Scientist: The target is a DUF306 domain-containing protein from Brevibacterium, possibly just one domain of it: MTQEIIGRWAAEENERAFLEFSEDGSLRGSDGANNLVTSWSTEPEGFIIKSAMMTLMAAPGMLTWVPKARRVEPDGDRLQLFDAAGNHLGDLHRQPPGTTHKLGGR

The starting design is a 90-residue minibinder: MSKVLKILDQFRKLGGLVFQKPLVPHELDKGKVILAPTEDADDNDDATIDDAISLVEGQIEFAEEEGASPNYIRALRTAYNYLLKIKAAQ

Where do they meet?

Colleague: Mainly along target residues K50 to A58. Binder I34 and A36 pair backbone to backbone with target L56 and M54, while binder helices 1 and 3 pack against target M53. The structures are modelled, so read every effect on binding as a prediction, not a measurement.

Scientist: What does A36V do in the binder's strand?

Colleague: It ranks lower. Valine keeps the backbone pairing and adds packing against target M54, but binder V4 loses contact with target A52. The branched side chain may disturb the fit.

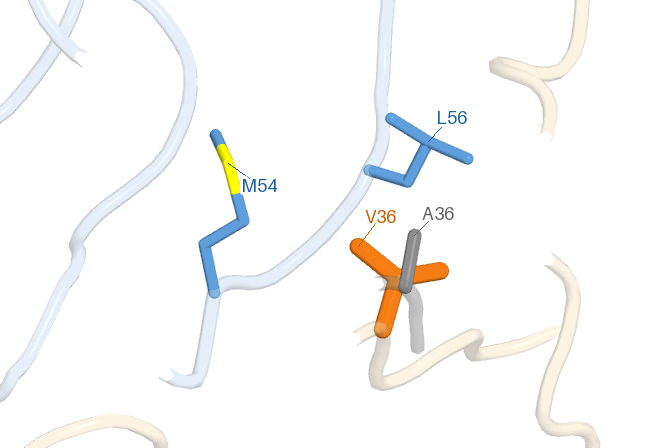
A36V beside target M54 and L56, with the old side chain gray, the new one orange and target residues blue. These views use one predicted model apiece and draw its polar contacts as dashes; the text counts only contacts that most of the models share.

Scientist: And Q20I, in a loop?

Colleague: It is expected to hurt. The glutamine only grazes target L56, and the variant cannot be placed reliably, so the contacts offer no explanation.

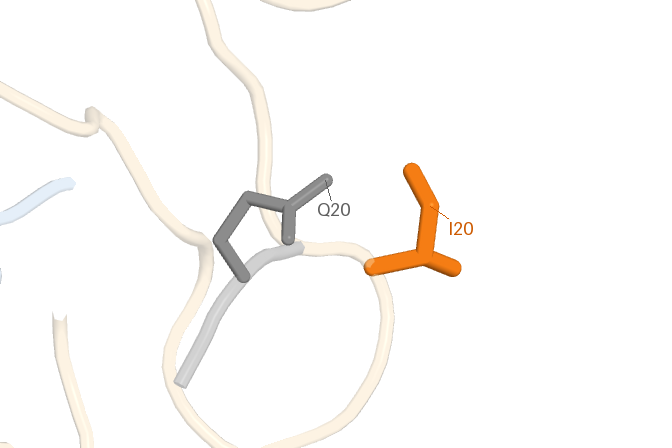
Q20I, with the variant laid onto the earlier design's pose and no target residue close enough to draw.

Scientist: What about the loop mutation N44A?

Colleague: Computed binding goes down. The asparagine hydrogen-bonds to target T38 and the backbone of target S51. Alanine's side chain can do neither, which probably removes an anchor, though the variant's pose is uncertain.

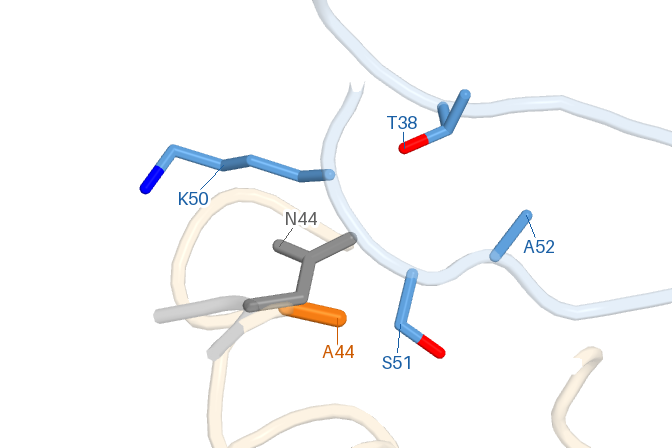
N44A with target T38, K50, S51 and A52.

Scientist: How does L23F fare?

Colleague: The modelled interface deteriorates. This loop position loses its backbone hydrogen bonds to target L56 and A58, and binder P22 comes off L56. The ring may shift the loop.

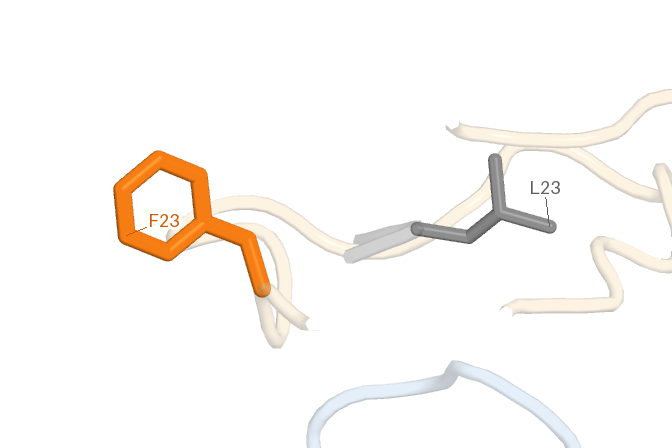
L23F, with the old binder laid onto the new pose and no target residue close enough to draw.

Scientist: And T38M, just past the binder's strand?

Colleague: It ranks about level, so the starting design stays. Threonine's side-chain hydrogen bonds to target R70 and the A52 backbone disappear, while methionine adds packing against target M53 and P67. Gains and losses may cancel.

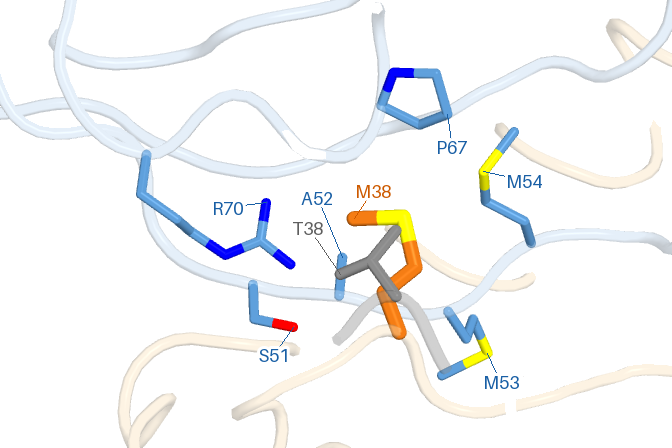
T38M with target S51, A52, M53, M54, P67 and R70.

Scientist: Suppose A47Q and F62Y come together?

Colleague: That variant is predicted to bind more weakly. Both positions start with little contact. The loop glutamine now meets target T38 and A52, and the helix 3 tyrosine hydrogen-bonds to the target G32 backbone. However, binder D43 loses its hydrogen bonds to target S51. Neither mutation can be blamed alone.

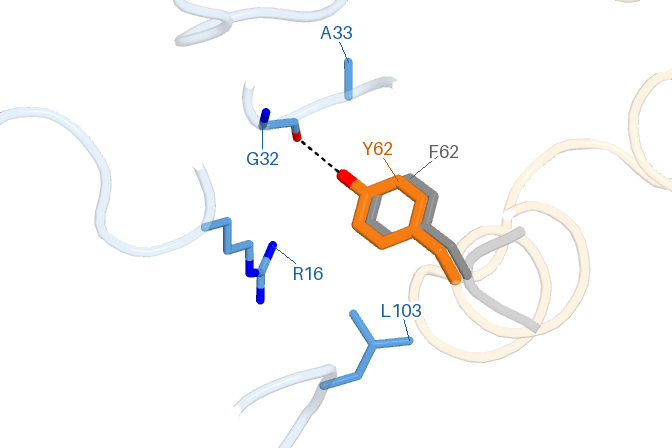
F62Y with target R16, G32, A33 and L103.

Scientist: What happens with V4M, in helix 1?

Colleague: Computed binding goes up sharply, making this the best design so far. Methionine keeps valine's contacts with target A52 and M53 and also reaches S51, while binder E39 gains a salt bridge to target R70. The longer, flexible side chain plausibly covers this surface better. Later variants carry M4.

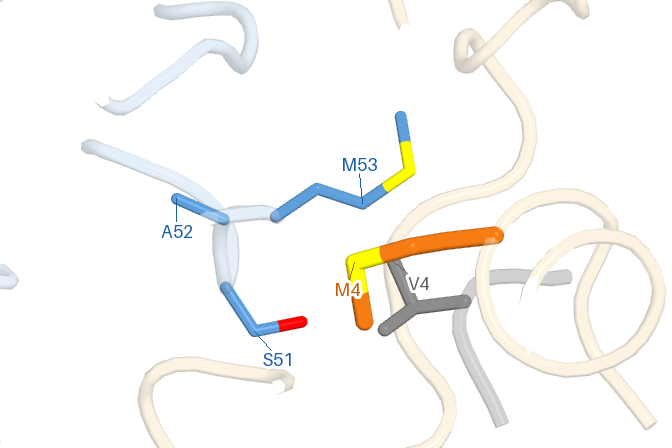
V4M with target S51, A52 and M53.

Scientist: How about F19L?

Colleague: It ranks lower than the best design so far. Either loop residue only brushes target L56, so the contacts leave the loss unexplained.

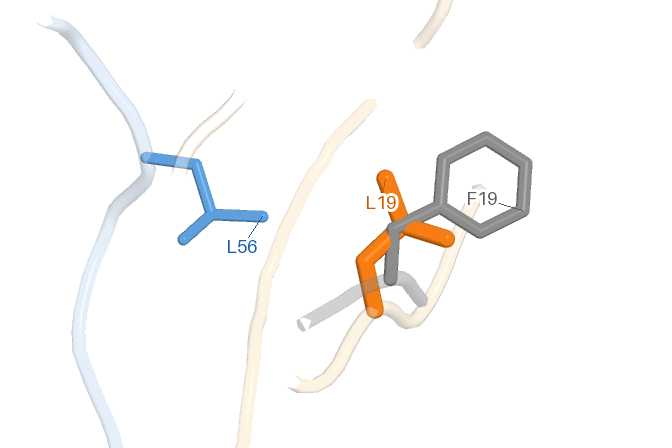
F19L near target L56.

Scientist: And A36M with A47F?

Colleague: The pair is expected to hurt. Methionine adds packing against target M54, and phenylalanine against target V37 and M53. Meanwhile binder M4 loses target S51, and binder Q59 loses a hydrogen bond to target N35. The combined bulk may displace useful contacts.

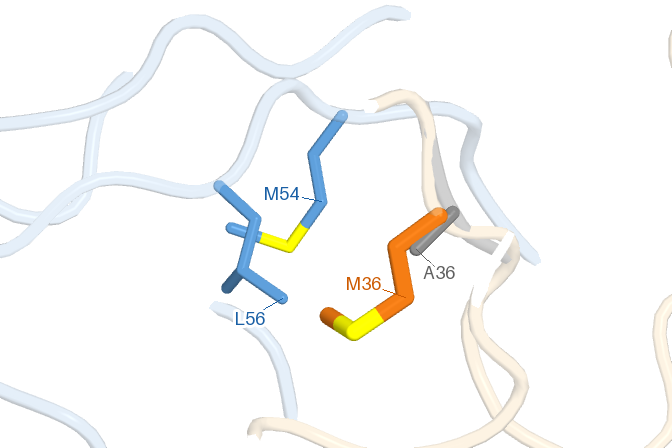
A36M with target M54 and L56.

Scientist: What does G58S do in helix 3?

Colleague: Computed binding is essentially unchanged, and glycine stays. Like glycine, serine makes only glancing contact with target N35.

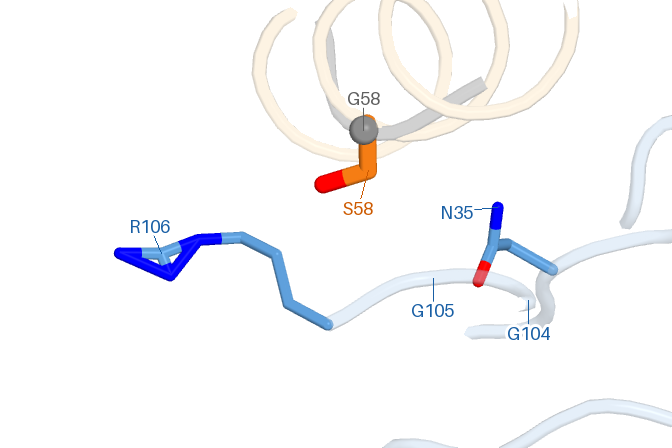
G58S with target N35, G104, G105 and R106.

Scientist: And A52M, in the same binder helix?

Colleague: The modelled interface deteriorates badly. Methionine rests against target M53 as alanine does, but binder M4 loses target S51 and binder L35 loses target T55. There is probably room here only for a small side chain.

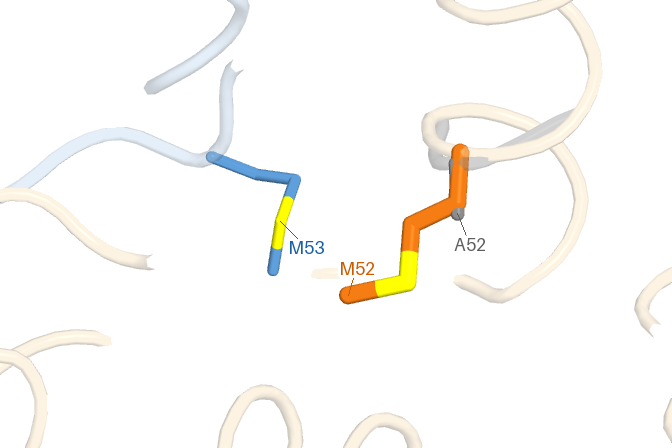
A52M against target M53.

Scientist: What about I7F, in helix 1?

Colleague: It ranks far lower. Isoleucine skims target M53, whereas phenylalanine has no lasting target contact. Binder E39 and D43 also lose their salt bridges to target R70, suggesting an indirect effect on how the binder sits.

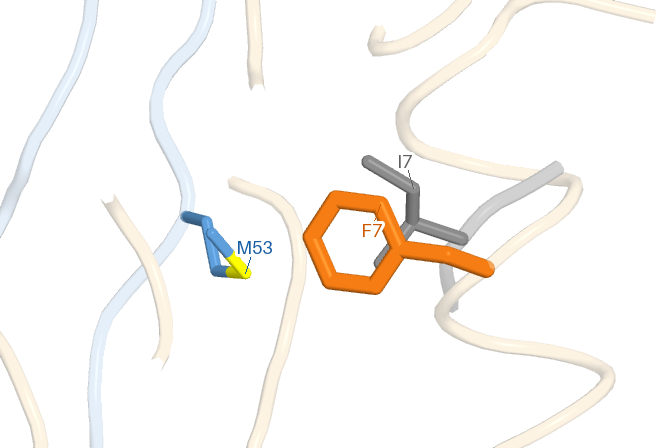
I7F near target M53.

Scientist: How do L35Q and T48I fare together?

Colleague: Computed binding falls steeply. Beforehand, binder L35 packs from the strand against target T55, and binder T48, in a loop, just reaches target M53. The variant has no dependable pose. Making the leucine polar could be costly, but the mutations cannot be separated.

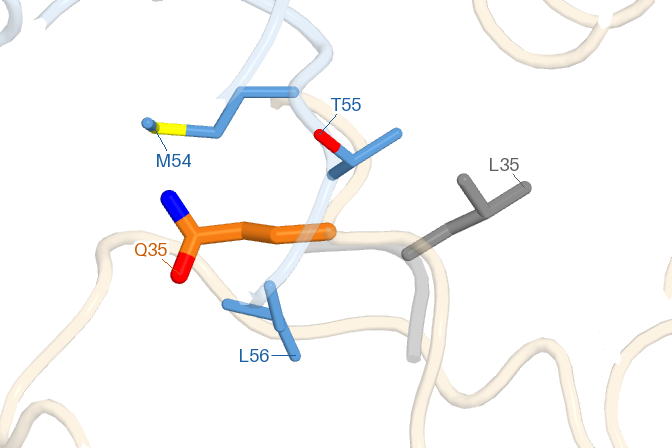
L35Q with target M54, T55 and L56.

Scientist: What does T38M do with M4 present?

Colleague: Here it is predicted to bind much more weakly. Threonine already packs against target P67 in this design, so methionine gains no packing partner and gives up the side-chain hydrogen bond to target A52. The salt bridges to target R70 go too. That may be why a previously neutral mutation now costs so much.

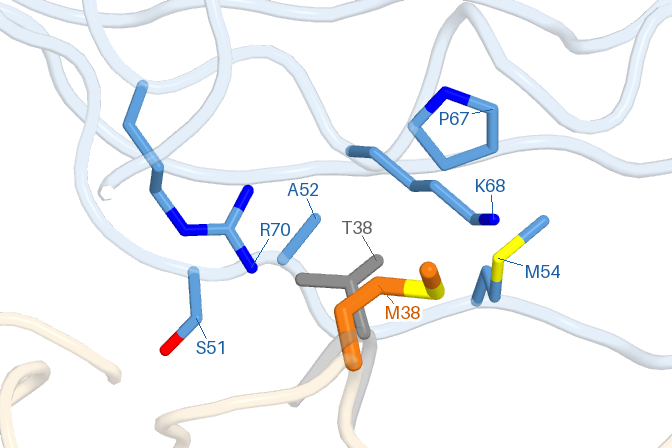
T38M with target S51, A52, M54, P67, K68 and R70.

Scientist: And L23K?

Colleague: It ranks lower. The backbone hydrogen bond to target A58 is lost, and lysine finds no stable partner. As with phenylalanine, this suggests that leucine helps position the loop's backbone.

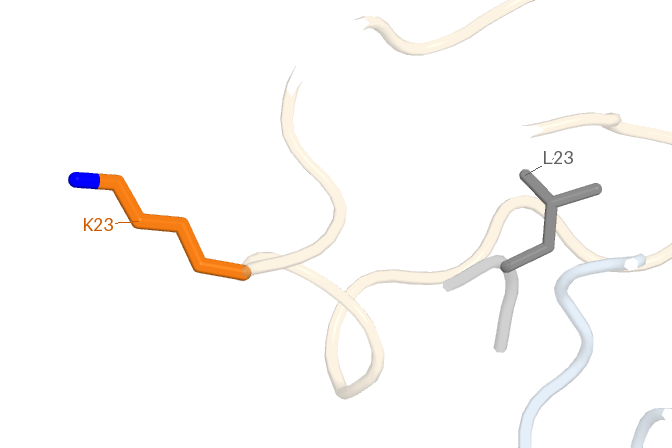
L23K, with the old binder laid onto the new pose and no target residue close enough to draw.

Scientist: What about A52K?

Colleague: It is expected to hurt a great deal. Alanine sits against target M53, where a long, charged side chain probably suits neither the space nor the chemistry. The variant's placement is too uncertain to confirm that.

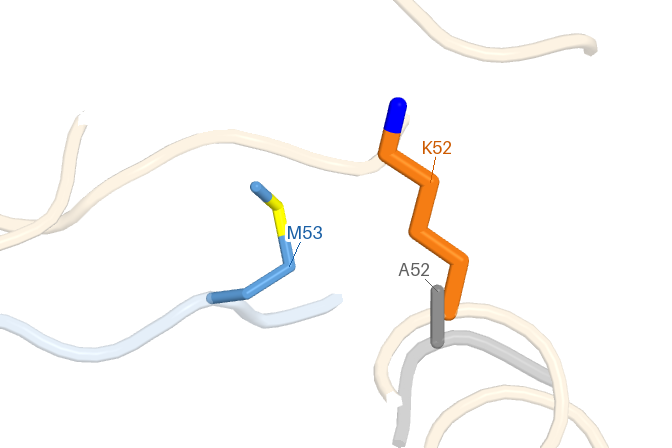
A52K with target M53.

Scientist: Suppose L28Y is combined with A68Y?

Colleague: The modelled interface improves, and both join the best design so far. In helix 2, Y28 keeps leucine's contact with target M57 and adds a hydrogen bond to the target A58 backbone. Binder loop position 68, previously without a steady partner, now also packs against M57. Aromatic rings suit methionine, though either mutation could account for the gain.

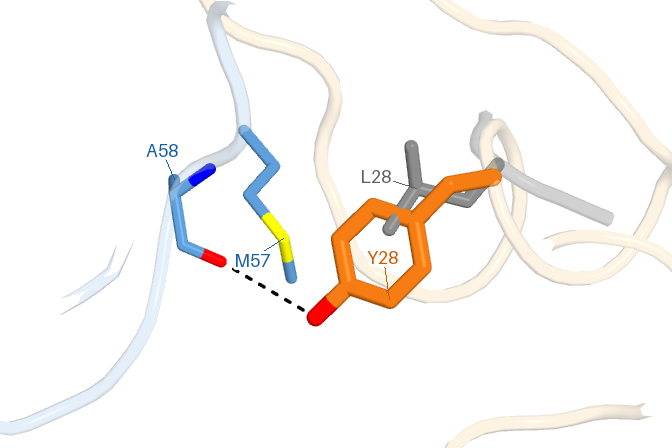
L28Y with target M57 and A58.

Scientist: And G58D?

Colleague: It is predicted to bind more tightly and is carried forward. Glycine offers a backbone hydrogen bond to target N35 in this design. Aspartate instead packs against N35 and forms a salt bridge with target R28. Since serine makes little difference in an earlier design, the charge likely matters.

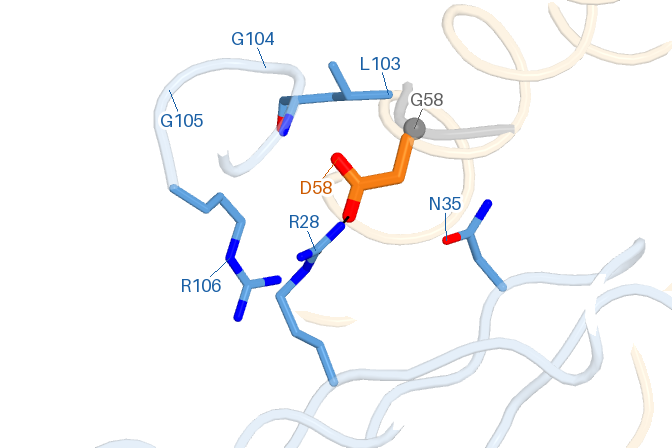
G58D with target R28, N35, L103, G104, G105 and R106.

Scientist: What happens with A52Y and Q59S?

Colleague: The variant ranks far lower. Tyrosine extends from target M53 to V37. Serine keeps a hydrogen bond to target N35 but loses glutamine's bonds to target T55 and the backbones of A33 and N35. Crowding at binder position 52 and the shorter reach at 59 could both contribute.

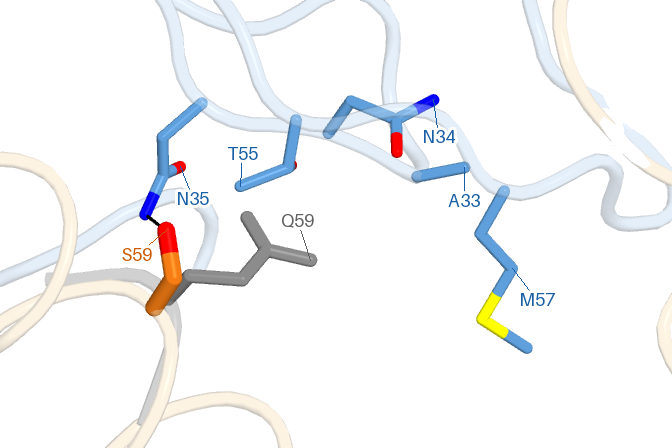
Q59S with target A33, N34, N35, T55 and M57.

Scientist: Which design ranks highest overall?

Colleague: The one carrying V4M, L28Y, G58D and A68Y. It ranks far above the start, and its interface is predicted with confidence: MSKMLKILDQFRKLGGLVFQKPLVPHEYDKGKVILAPTEDADDNDDATIDDAISLVEDQIEFAEEEGYSPNYIRALRTAYNYLLKIKAAQ

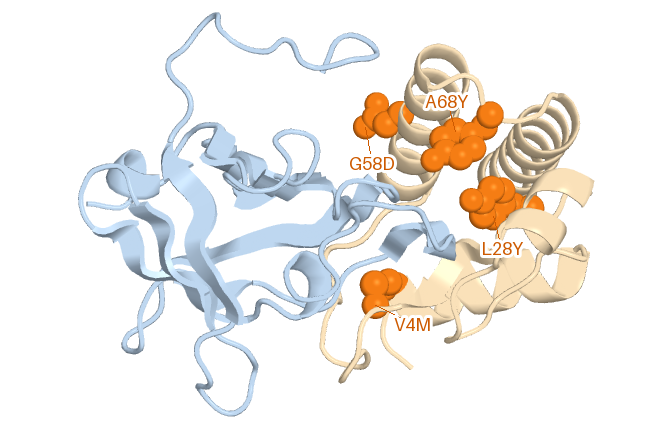
The final complex, with the target pale blue, the binder pale orange and side chains that differ from the start as orange spheres.

Scientist: So what does this target want from a binder?

Colleague: The predictions favor backbone pairing along target A52 to A58, supplied by binder L23, I34, A36 and T38. Around target M53, they favor a flexible methionine at binder position 4 and a small alanine at 52, alongside binder L8 and L55. Around target M57, they favor tyrosines at binder positions 28 and 68, judged as a pair.

The preferred polar groups on the binder are threonine at 38, asparagine at 44 and probably glutamine at 59 for hydrogen bonding, plus aspartate at 58 facing target R28.

The predictions argue against extra bulk at binder positions 7, 36 and 52, and against replacing L23, or even F19 and Q20 despite their scant contact. Added packing often fails to help when established contacts are lost elsewhere.